Variants of a minibinder against a Bacillota nucleotidyltransferase

We begin with an 84-residue minibinder that lays its second and third helices, and the loop between them, across a largely helical face of a nucleotidyltransferase from Bacillota. The structures, and whether each change helps or hurts binding, come from computation and have not been checked by experiment.

Here is the target: MQIHLGQWAKENDGMDERESIVLSYQRAFRLLLHLKNVIAASKQVSAEDELLKEVYRDSIVKKYEILEDQLWKLLSRIFKASGLELNNPRACYRQAFKEGWIQNIDVWNDILHSRNAAAHVYNEEDYEQIKNRIVSQYVHEIEALLKYIKKEVIDRDLWNEPDRV

And here is the starting design: MKTQEEQLKEINKELLELEEFINKIKGNDKEGFKEAVKRIKELTKKLDKFLKSGADDPKVDELLFFLFDLSSQLIAQLIEEAKQ

Computed backbone of the complex, before any changes:
């Protein structure tokens, strides 16, 4: 028989796991802020400057790749603390969907597909399309998930809520 | 034989040298901008390897975000050059 998620936390040394989750969250959130900053800066670029367009595209896509990698690993750490061994991003996002942390699994399949495609793309139009999806959609989905994790996992639960006895 | 601490110290030195290089780029020096972009990409790859290996060392985070700040500085310089 399997241990319930709540029981798993009680049976392990949860202090090291909680610290690891918090540090992983802080890294992912800082990555998101840097991605958002470069996206905001890119909106001030003339459409005619091809060098700047390429530099922004490369920077946005690379930061997205690093962020997506760290995001699924954050989820993996959270679920491992609850007794689930999920060691790939698709499994992590599927589990987040089952938990109600994300609402549209198809978008998250696109996020992962675009991240994997970005690693091997040599077609500039495809690379530009990936950048456009990051700017218009993916960054917002990632921010929503990280805000949810902060509110409902980091702040709320096993760490001690203020004013509890 | 290089430890993680020695590798991170070398990366920190490279980041400081990159900062000096970026600060010296003249407004129409396209080759300077391209070289800075190349170094940013190479250093990002080095630091990402530590992240992918599961390193939780705060020094990795400090260096990565220092690198991202340098990237932002370079982009700001490119924007200023484009306005001229």

On the binder's second helix, K41 forms a salt bridge with target D58, while T44, D48 and L51 rest against target K62, I66 and R27. In the loop, the A55 backbone hydrogen-bonds to target R27, and D56 pairs with target R77. On the third helix, D61 pairs with target R27, F65 and F68 lie around target L31 and H34, and I75, L78 and I79 cover target L52, V55 and Y56.

Each round makes one replacement in the best binder so far, which we call the parent.

Round 1. We start with D69F, on the third helix, and it scores below the parent. The aspartate only grazes target H34, and the phenylalanine finds no lasting partner. Trading a charge for a greasy ring with nowhere to bury itself is the likely cost, and D69 stays.

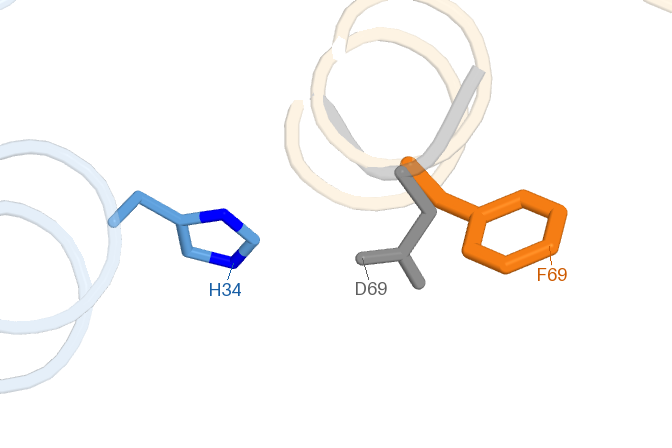
D69F is shown near target H34, with the old side chain gray, the new one orange and the target blue. Only one of the repeated predictions is pictured each time, with dashes for its possible hydrogen bonds; the text counts only contacts that most of the models share.

Round 2. F65Q, one turn earlier, ranks far lower. The phenylalanine lies against target R30, L31 and H34, whereas glutamine reaches only H34, and the binder's loop loses its hydrogen bond to target R27. Glutamine does hydrogen-bond to the histidine, but here that apparently cannot repay the lost packing.

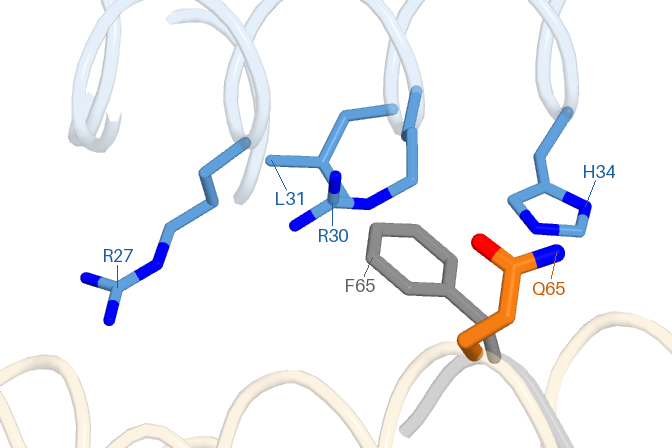
F65Q is shown with target R27, R30, L31 and H34.

Round 3. On the same helix, F68A is predicted to weaken binding. The ring spans target L31, H34 and K63, while alanine keeps only K63, adding a backbone hydrogen bond. The binder shifts, and its L51 moves from target R27 to E65 and I66. This suggests that the large side chain helps set how the binder sits.

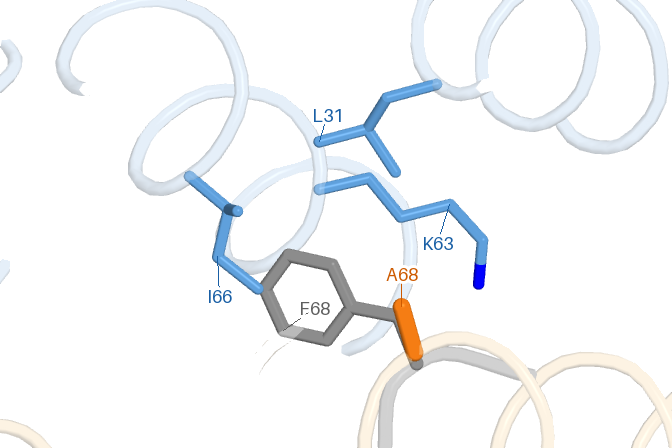
F68A is shown with target L31, K63 and I66, the old binder superimposed on the new pose.

Round 4. With F65L, the design comes out far behind in the prediction. Leucine still meets target R30 and L31 but misses H34, and binder L51 and A55 let go of target R27. New contacts with target I66 and K63 do not make up the difference. In this parent, being hydrophobic seems insufficient at position 65.

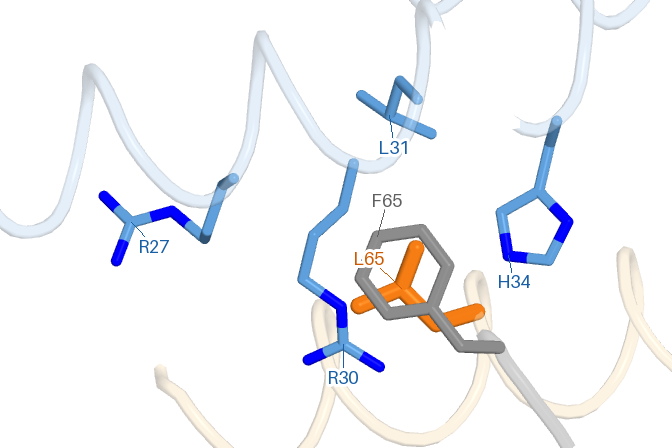
F65L appears beside target R27, R30, L31 and H34.

Round 5. L78G, late in the third helix, scores above the parent. The leucine leans on target L52 and V55, and glycine hardly reaches L52. Binder I75 and I79 also give up contacts in that patch. But look at the second helix, where binder F33 now settles against target L51, L52 and V55. Removing the leucine plausibly makes room for the ring to cover this hydrophobic surface. We carry L78G forward.

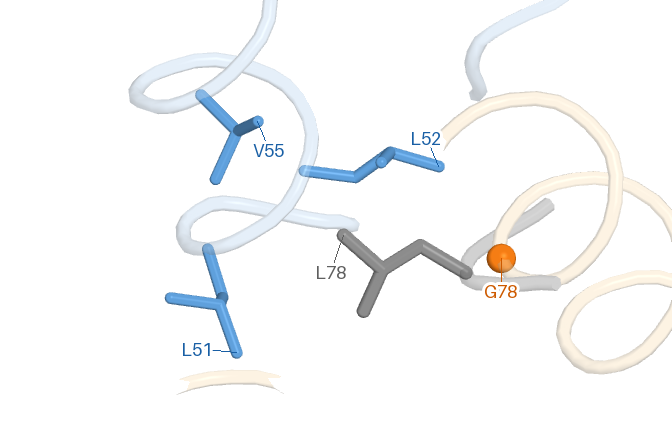
L78G is shown with target L51, L52 and V55.

Round 6. In the loop, G54E ranks lower than our new parent. Glycine just brushes target R77, and although glutamate could in principle pair with an arginine, it holds no consistent contact. The contacts explain little here. Perhaps the loop benefits from glycine's backbone freedom.

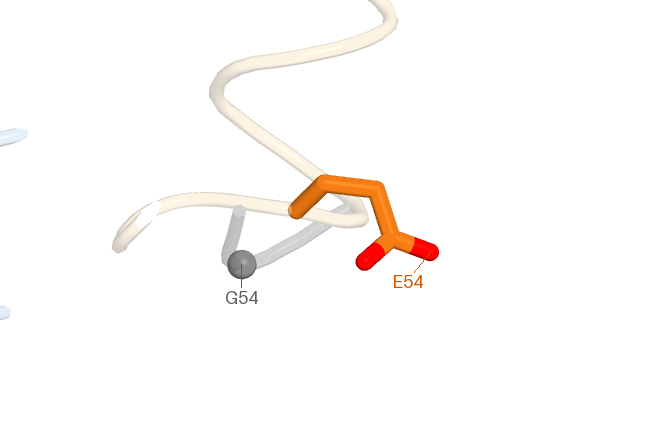
G54E is shown with no target residue near enough to draw.

Round 7. Next is F65K, which scores far below the parent. The phenylalanine sits against target R30, L31 and H34, but the lysine variant cannot be placed reliably on the target, so we have no new contacts to interpret.

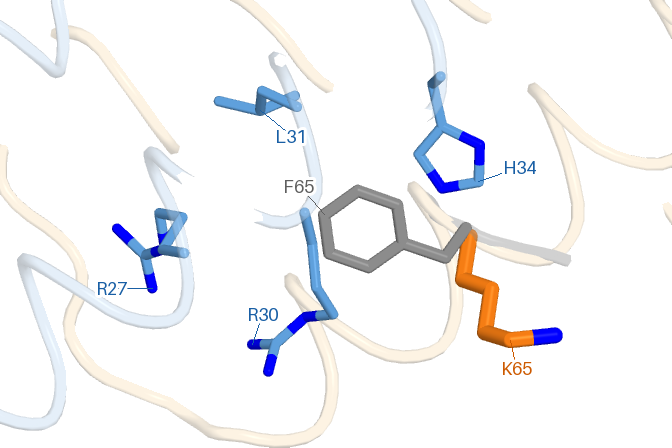
F65K is shown with target R27, R30, L31 and H34.

Round 8. D69E comes out about level in the prediction. In this parent the aspartate hydrogen-bonds to target H34, and glutamate rests against that histidine instead. Either acid seems acceptable where the earlier ring was not, and we keep D69.

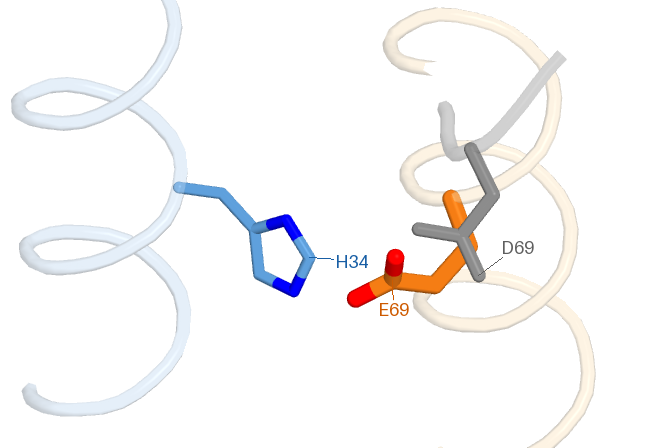
D69E appears next to target H34.

Round 9. D61T, early in the third helix, is predicted to weaken binding. Threonine still touches target R27 but cannot supply the aspartate's salt bridge. Binder D56 picks up that arginine, while L51 and A55 lose it. We can infer that an acid at 61 helps hold the arginine where these other residues can use it.

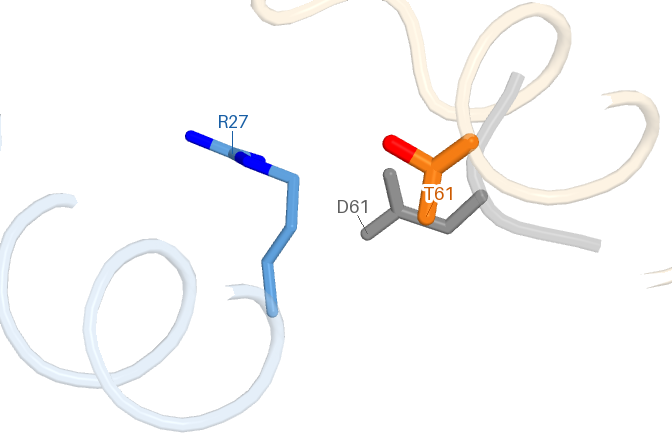
D61T is shown with target R27.

Round 10. F65A ranks far lower. In place of a ring touching target R30, L31 and H34, we have a methyl group that scarcely reaches R30. Binder D48 also loses target I66, and L51 and A55 lose target R27, so the gap seems to loosen this whole end of the interface.

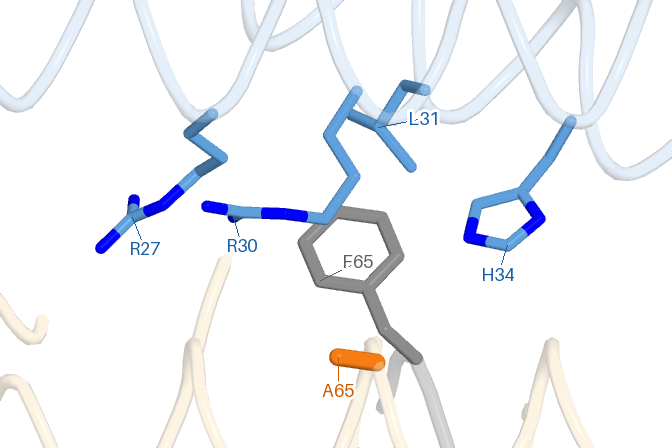
F65A appears with target R27, R30, L31 and H34.

Round 11. On the second helix, F33Y falls far behind in the prediction. Tyrosine keeps the phenylalanine's contacts with target L51 and L52 but loses V55, and farther away binder D69 loses its hydrogen bond to target H34. The only addition is a hydroxyl, which probably fits poorly against so nonpolar a patch.

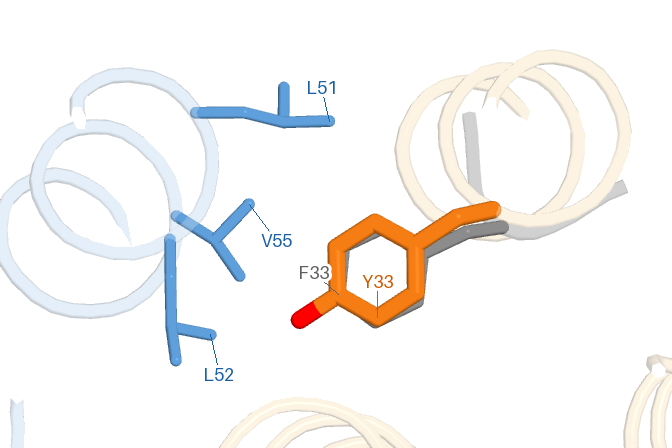
F33Y is shown with target L51, L52 and V55.

Round 12. The replacement F65I scores far below the parent. No dependable arrangement of the complex emerges, so contacts cannot tell us why. A side chain that branches close to the backbone may be a poor substitute here for the flat ring on target R30, L31 and H34.

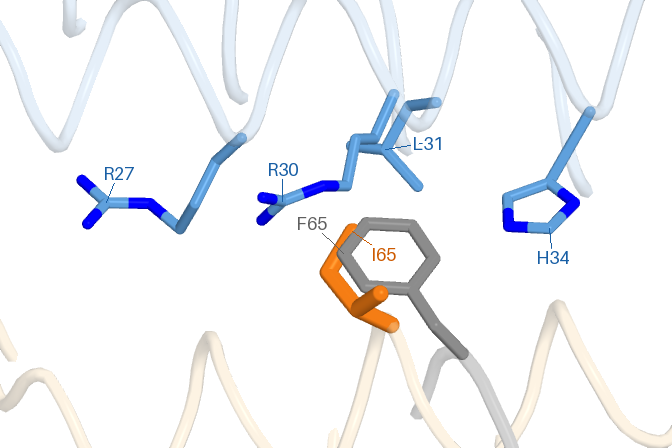
F65I appears beside target R27, R30, L31 and H34.

Round 13. S71E, midway along the third helix, is predicted to strengthen binding. Serine only skims target S59 and K63. Glutamate makes a hydrogen bond to the first and a salt bridge to the second, so its added reach and negative charge likely account for the gain. S71E joins L78G in the parent.

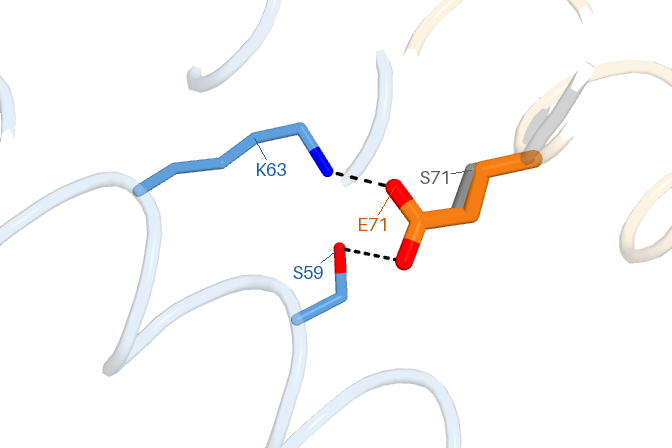
S71E is shown with target S59 and K63.

Round 14. Back on the second helix, T44S ranks lower. Threonine presses against target K62, and serine, lacking a methyl group, almost loses touch with it. That methyl presumably suits the hydrocarbon stretch of the lysine, and we keep T44.

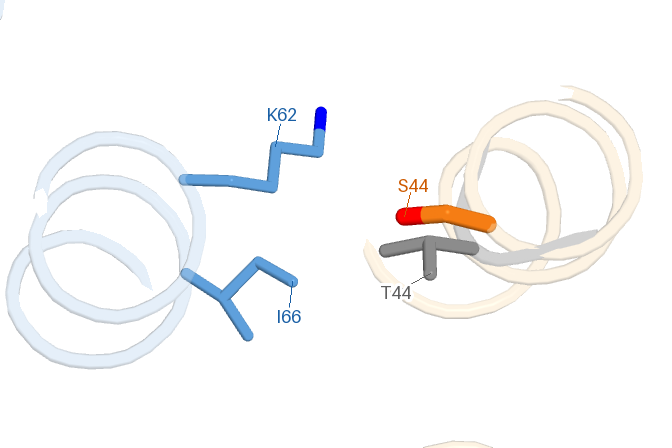
T44S is shown with target K62 and I66.

Round 15. F65K, now made in the parent carrying E71, scores about the same as that parent. Lysine keeps target H34 but gives up R30 and L31. Elsewhere, binder L51 gains a backbone hydrogen bond with target Q70, and binder K52 meets target D69. Recall that this replacement fell far behind in round 7. The two parents differ only by S71E, so the glutamate may anchor the binder well enough to tolerate it. With no gain, F65 stays.

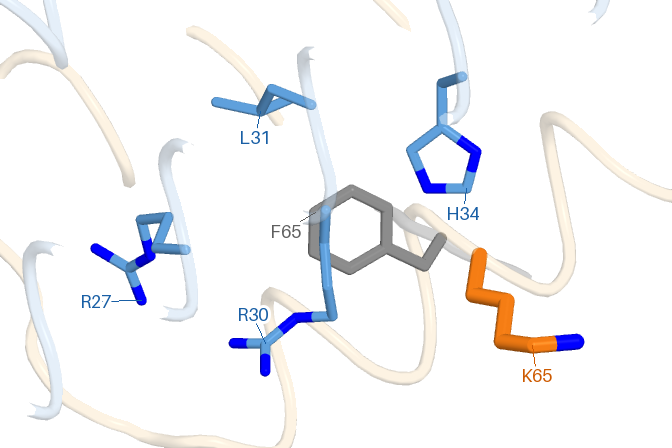
F65K is shown alongside target R27, R30, L31 and H34.

The best design of the series carries L78G and S71E. It ranks far higher than the start, and its interface is predicted with confidence.

Here is its sequence: MKTQEEQLKEINKELLELEEFINKIKGNDKEGFKEAVKRIKELTKKLDKFLKSGADDPKVDELLFFLFDLESQLIAQGIEEAKQ

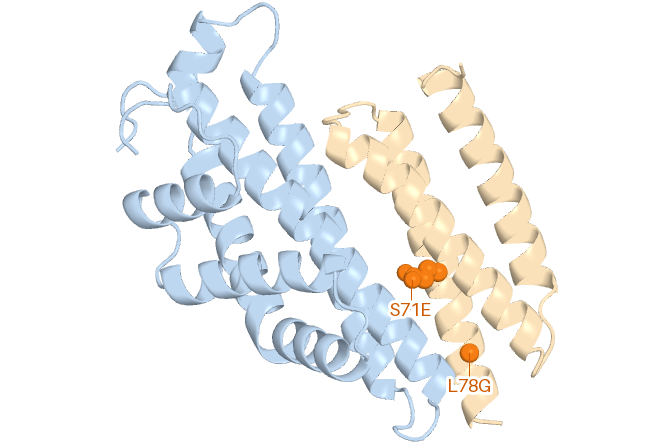
The whole final complex is shown with the target pale blue, the binder pale orange and the side chains that differ from the start as orange spheres.

So what does this target want from a binder? The predictions favor phenylalanines at two patches. Binder F33 covers target L51, L52 and V55, with glycine at 78 apparently leaving it room. Binder F65 covers target R30, L31 and H34, and F68 alongside it meets H34 and K63.

They also favor acids that reach the target's basic residues: binder D61 for target R27, and E71 for target K63 and the nearby S59. Threonine is preferred to serine at binder position 44, glycine to glutamate at 54, and either acid serves at 69. Binder K41, D48 and D56 form salt bridges with target D58, K62 and R77 in the final model, though no round tests them.

The predictions argue against adding a hydroxyl to binder F33, shrinking F68 to alanine, dropping the charge at 61 or putting a phenylalanine at 69. Replacing F65 is especially risky: every replacement ranks far lower before E71 arrives, and only lysine is tried afterward, where it merely draws level.